# A helical minibinder against the S23 ribosomal protein

A tyrosine on one helix of the bacterial S23 ribosomal protein marked the binding site, surrounded by hydrophobic side chains, charged groups and a short loop. A 67-residue minibinder faced it with its second and third helices. All structures and binding outcomes here came from computational prediction, not measurement.

Target sequence: MSLPKSLLDLKLVQETRKFIVIIYRITDLLPDTEKYGLVSQMRRAVTSILANIVEGYGRETKKDKLHFYIIARGSFREIECFILILKDLSYISIEQYNYLVKSKDVVGGLLTNFIKSKS

Starting binder: MTTMEKAKAAVKAVAENPSEETARELFKVAKEANRLRDAGGVTSEEDAELTKLFSEGFDLLFDYEQQ

Computed backbone of the complex, before any changes:
């Protein structure tokens, strides 16, 4: 069974999918010692954003939908925390950090507006 | 090719044909540059130039990703 086109056409979903790719590329830059640490945690958090958007989309009531969208926002905040940690540990360069911040701000803005429109 | 030459080529490739392939190559060279920087293999001038190049490359990718 495929995901519905109405979901796949959401700007939030499209930008979150791009952001997941970006996080996978950024985490490929991290040292091998982080494979089961920050790499694993960041990949889990970023994929959870999309998974919870999809889960909420499939729910029937406004209250159930919003519950999952708020969980997605929690995962997004985890990503913001991890991005600061990457910078603090010098695992990424300043230009990589700036690119990552710009990319996450796109998703953050869309997610905030999406939740607001569904509350 | 030197890391600097690879960086220039990768940024040019993104500028000319932004795509998944050119993004992947930019990140590959960025990883090489990070390793070289971490090993103390660049001068301060080279580090500043790499920062400028990669900033341009990532800005171009960001613009492409927003289309």

Each variant was compared with the baseline, the best design up to that point. Changes always refer to the binder.

## Helix 2 beside target Leu29 and Gln96

The first variant was F27W+A30S. Binder Phe27 had rested against target Arg25, Ile26, Leu29 and Tyr99, while Ala30 only grazed target Gln96. The pair ranked worse. Trp27 extended its reach to target Gln96 and Leu100, and Ser30 hydrogen-bonded to Gln96, so added contact did not ensure a better design. The larger ring may have crowded the site.

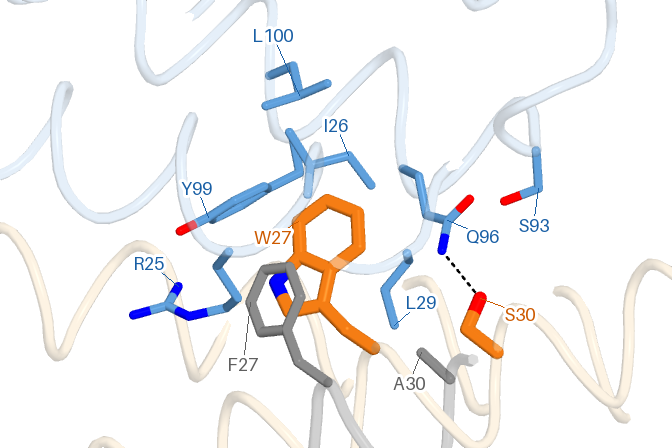
F27W+A30S near target Arg25, Leu29, Gln96 and Tyr99, with old side chains in gray, new ones in orange and target residues in blue. Throughout, dashed lines are the polar contacts of just the one model drawn; the description keeps to bonds found in a majority of the models.

F27N+K28R replaced the same phenylalanine along with Lys28, which had no steady target contact. It ranked far better and became the baseline. Asn27 touched target Leu29 and formed backbone and side-chain hydrogen bonds with Gln96, whereas Arg28 just brushed Leu29. Binder Thr51 also gained a hydrogen bond to target Glu95. Less bulk at 27 may have let the helices settle, though neither change was tested alone.

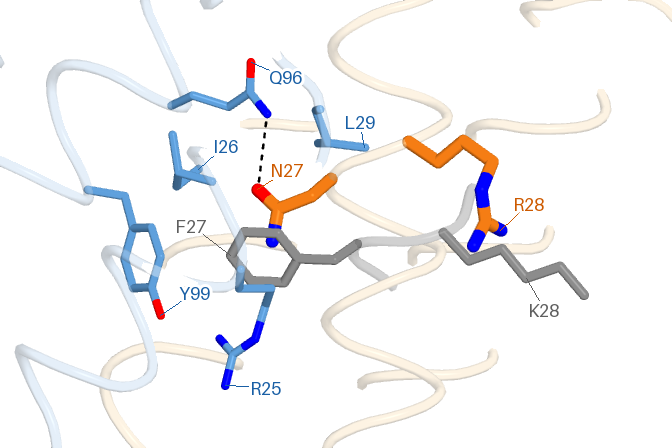
F27N+K28R beside target Arg25, Ile26, Leu29 and Gln96.

In A30S+K31T, the outgoing alanine had lain against target Gln96 and the lysine against target Leu29. This combination was predicted to be beneficial and was carried forward. Ser30 hydrogen-bonded to target Ser93, and Thr31 to Gln96, with both earlier contacts retained. Short hydroxyl side chains seemed to suit this polar patch.

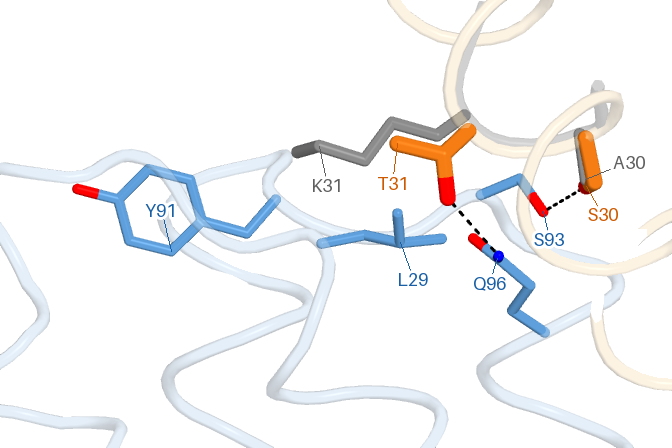
A30S+K31T with target Leu29, Ser93 and Gln96.

## Both helices around target Glu95 and Tyr99

S30Q+F54M altered the serine bonded to target Ser93 and a helix 3 phenylalanine lying against target Glu95. The variant ranked far worse, and the model could not place it reliably. Glutamine may have been too long for the space, or methionine a poor substitute for the ring.

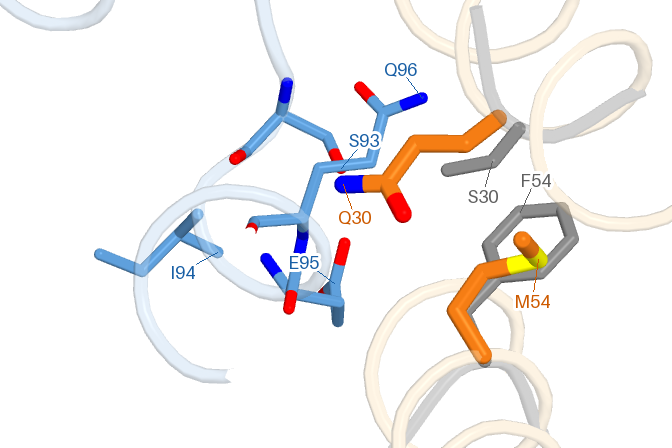
S30Q+F54M laid onto the baseline pose, near target Ser93, Glu95 and Gln96.

Next came N27D+F54V. Asn27 had touched target Arg25 and bonded to Gln96 in this baseline, and Phe54 again offered the Glu95 contact. The prediction was deleterious. Asp27 formed a salt bridge with Arg25 but lost the side-chain bond to Gln96, and binder Glu20 lost its own bridge to Arg25. One ion pair had apparently just displaced another, while Val54 still reached Glu95 with a smaller surface.

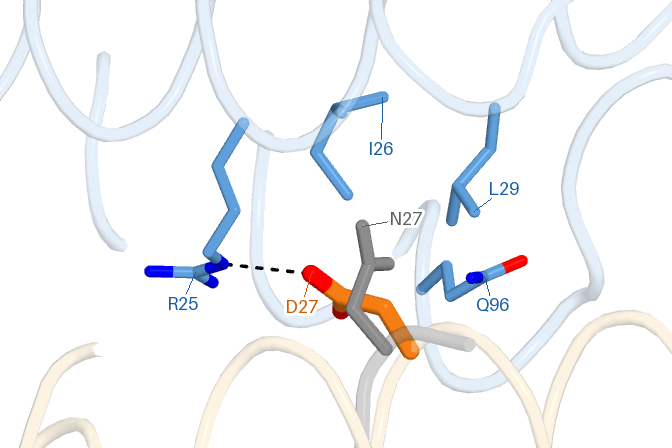
N27D beside target Arg25, Leu29 and Gln96.

Leu50 had only skimmed target Glu95, and Leu61 had leaned on target Tyr99. Changing both, as L50A+L61F, ranked far worse and left no dependable pose. Alanine may have weakened the binder's own packing, or phenylalanine crowded the tyrosine.

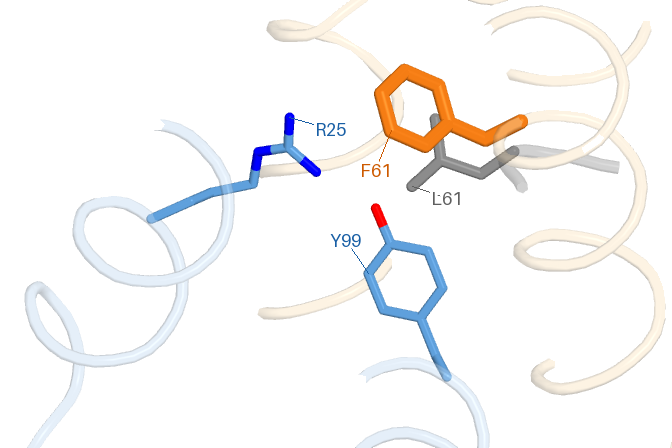
L61F laid onto the baseline pose, with target Arg25 and Tyr99.

L61R+E65R replaced that leucine and Glu65, which had formed a salt bridge with target Arg25, a hydrogen bond with Tyr99 and a backbone hydrogen bond with Lys18. It was predicted to be strongly deleterious. No trustworthy complex emerged, plausibly because the arginines brought positive charge toward target Arg25 and Lys18.

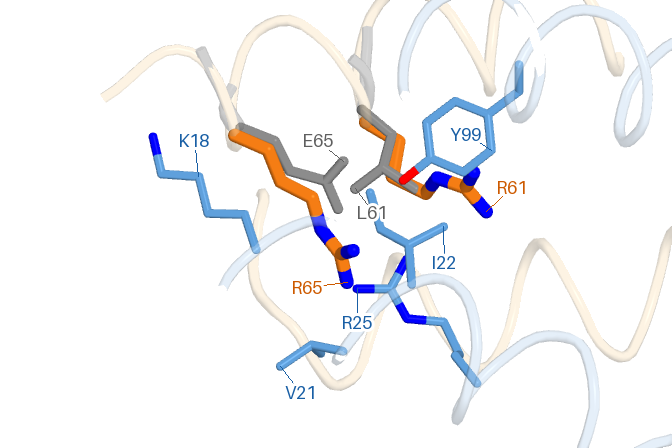
L61R+E65R laid onto the baseline pose, near target Lys18, Arg25 and Tyr99.

## The target loop and the flanks of Tyr99

N34A+R37K addressed the loop. Asn34 had bonded to the backbone of target Ser90 and Ile92 and touched Ser93, while Arg37 paired with target Glu95. The result was neutral, so the baseline stayed. Ala34 kept only the Ser93 contact, and Lys37 hardly reached Glu95. New interactions elsewhere, binder Arg24 with target Asp28 and binder Gln66 with target Glu15, may have offset the losses.

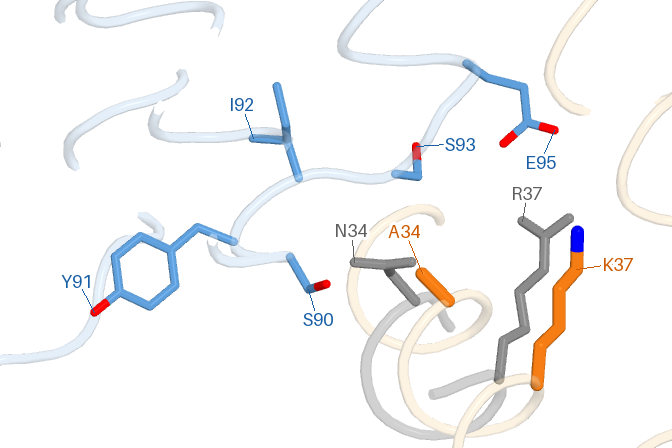
N34A+R37K along target Ser90, Ile92, Ser93 and Glu95.

T51H+E65Y exchanged the threonine bonded to target Glu95 and the glutamate linking target Lys18, Arg25 and Tyr99. This one ranked far worse. The pose shifted: His51 still bonded to Glu95, but Tyr65 merely lay against Arg25, and binder Glu20 lost its bridge to that arginine. Removing the carboxylate at 65 was the likelier cause.

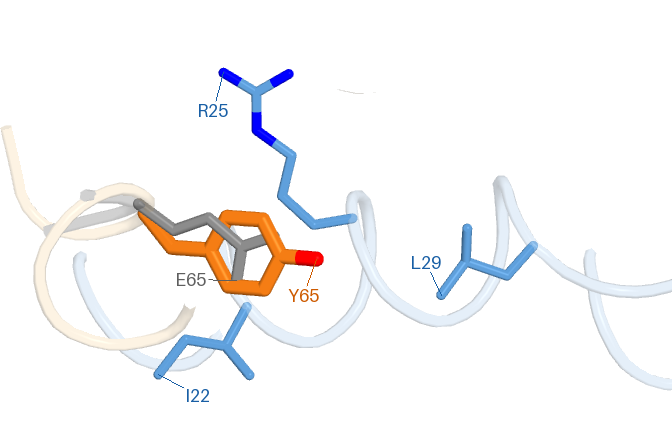
E65Y near target Ile22, Arg25 and Leu29, with the old binder laid onto the new pose.

With S30F+L61Q, the residues replaced had contacted target Ser93 and Gln96, and target Tyr99, respectively. The predicted effect was strongly deleterious. Gln61 hydrogen-bonded to Tyr99, but Phe30 found no steady partner, and binder Asn27 and Thr31 both lost bonds to Gln96. The bulky ring probably disturbed helix 2.

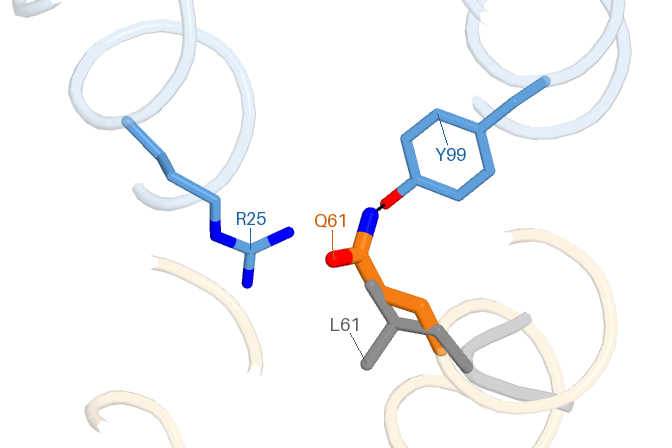
L61Q beside target Arg25 and Tyr99.

## Helix 2 from target Leu29 to the loop

R28T+R35L removed arginines at target Leu29, where Arg28 had touched the residue and Arg35 had bonded to its backbone. The design ranked far worse, with no reliable placement. Long polar side chains may have been needed to reach this edge, although such modest contacts did not fully explain the drop.

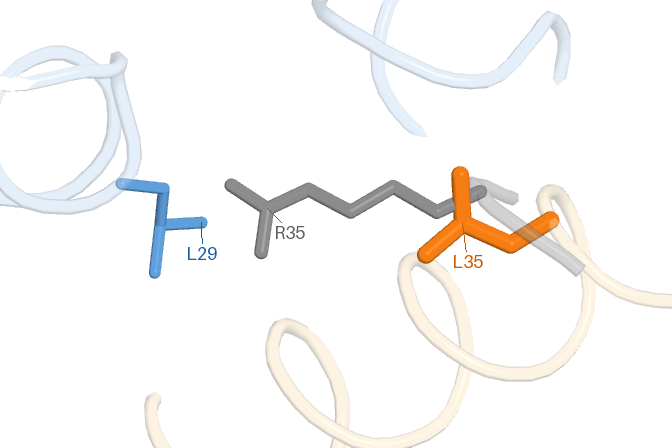
R35L near target Leu29.

S30R+L61I again changed the serine at target Ser93 and Gln96 and the leucine at target Tyr99. It was predicted to be strongly deleterious, and its binding mode was uncertain. Arginine was the more suspect change, being much larger than serine, while isoleucine preserved leucine's size and hydrophobicity.

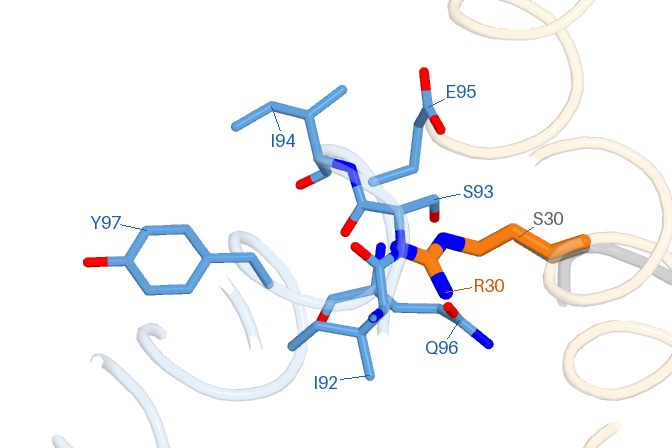
S30R laid onto the baseline pose, among target Ser93, Glu95 and Gln96.

Before T31Y+R37V, Thr31 had touched target Leu29 and bonded to Gln96, and Arg37 had bridged to target Glu95. The variant ranked far worse. Tyr31 kept only the Leu29 contact, and Val37 had no stable partner. Since losing the bridge had been tolerated with Lys37, the tyrosine's bulk or the loss of positive charge may have mattered more.

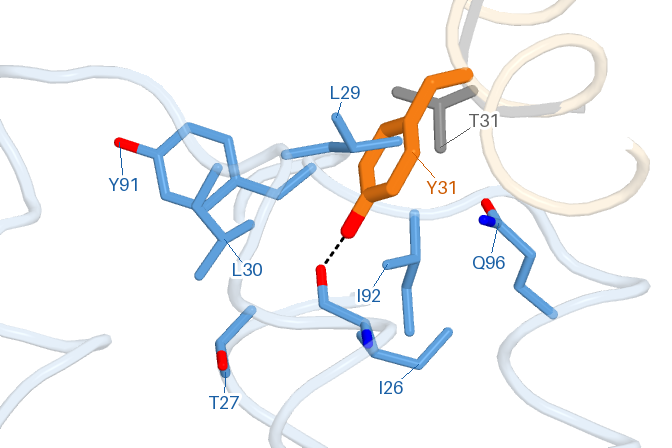
T31Y near target Leu29, Tyr91 and Gln96.

N34H+T51H put histidines in place of the asparagine on the target loop and the threonine bonded to target Glu95. It ranked better and became the baseline. His34 kept the bonds to the Ser90 and Ile92 backbone, added one to the Ser90 side chain, and lay against Ile92 and Ser93. His51 both bonded to and rested on Glu95, and binder Asp38 gained a bond to Ser90. The rings appeared to add surface while preserving hydrogen bonding. This also pointed to E65Y as the problem in the earlier His51 variant.

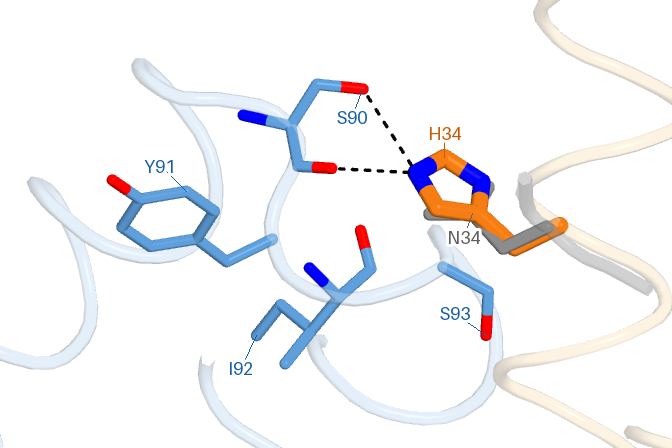
N34H against target Ser90, Tyr91, Ile92 and Ser93.

S30N+R37W replaced the serine at target Ser93 and Gln96 and the arginine paired with target Glu95. A strongly deleterious effect was predicted. Asn30 bonded to Ser93 and Glu95, but Trp37 made no lasting contact, and binder His34 lost its hold on Ile92 and the Ser90 side chain. Either larger residue might have pushed helix 2 off the loop.

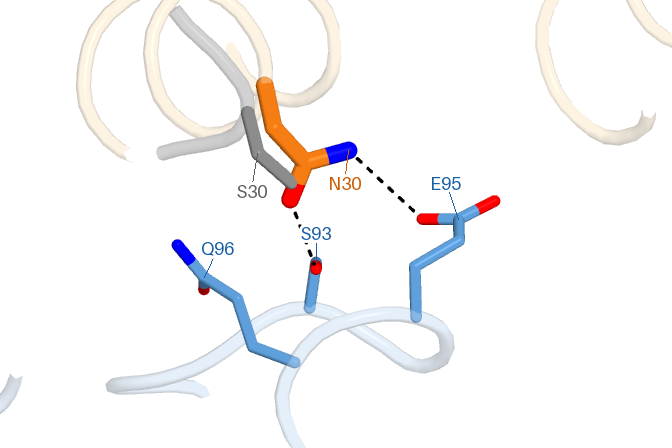
S30N with target Ser93, Glu95 and Gln96.

## The face between target Gln96 and Val106

N27V+L61I changed the asparagine bonded to target Gln96 and the leucine against target Tyr99. It ranked about the same and was not adopted. Val27 traded those bonds for contact with target Arg25, Ile26 and Leu29, binder Ser30 switched its bond from Ser93 to Gln96, and Ile61 still met Tyr99. Isoleucine's acceptability here further implicated S30R in the earlier pairing.

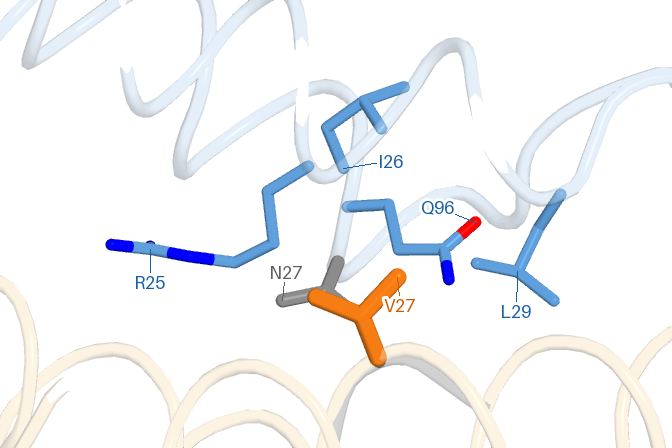
N27V beside target Arg25, Ile26, Leu29 and Gln96.

N27G+F62Y removed the same asparagine side chain and altered Phe62, which had covered target Tyr99, Lys102 and Val106. The prediction was neutral, leaving the baseline in place. Tyr62 retained those contacts, while Gly27 only brushed target Leu29 and Gln96. Together with Val27, this suggested that avoiding a large ring at 27 mattered more than asparagine's hydrogen bonds.

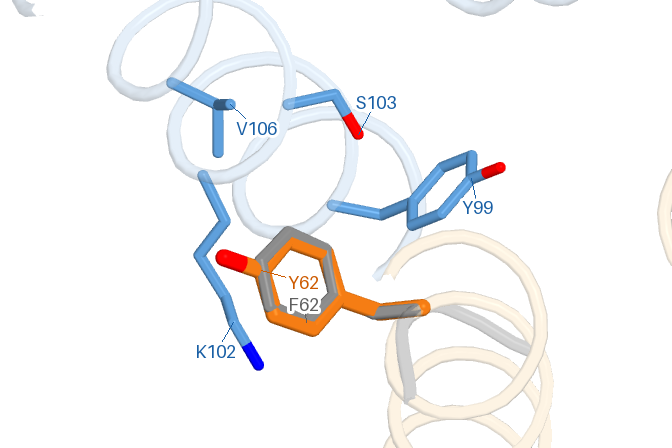
F62Y against target Tyr99, Lys102 and Val106.

## The whole interface

The best design carried F27N+K28R+A30S+K31T+N34H+T51H. It ranked far better than the start, with a confidently predicted interface.

Final binder: MTTMEKAKAAVKAVAENPSEETARELNRVSTEAHRLRDAGGVTSEEDAELHKLFSEGFDLLFDYEQQ

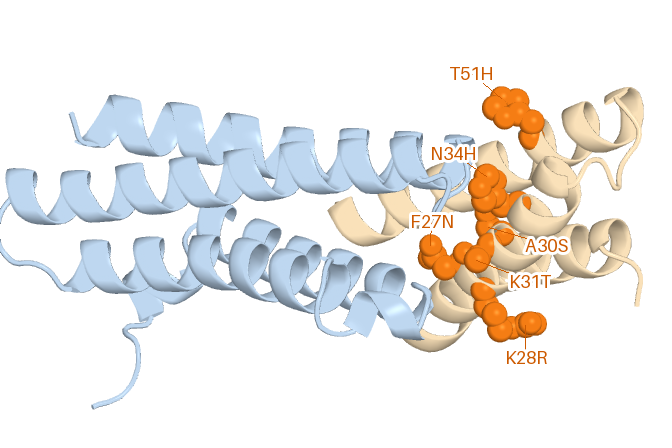
The final complex, with the target in pale blue, the binder in pale orange and side chains that differ from the start as orange spheres.

The predictions favored compact side chains where helix 2 met target Gln96 and Ser93: asparagine, valine or glycine at binder position 27, serine at 30 and threonine at 31. Histidines at 34 and 51 together suited the target loop and Glu95, with arginine or lysine at 37 nearby. On helix 3, Phe54, Phe58, leucine or isoleucine at 61, and phenylalanine or tyrosine at 62 covered the stretch from target Glu95 through Tyr99 to Val106. Acidic binder residues met the target's positive charges, Glu20 and Glu65 at Arg25 and Asp59 at Lys102, though positions 20, 58 and 59 were never varied.

The predictions disfavored large rings at 27 or 31, anything larger than serine at 30, hydrophobic residues at 37, loss of the acid at 65, and joint removal of Arg28 and Arg35. Because changes always came in pairs, each single-position preference remained an inference.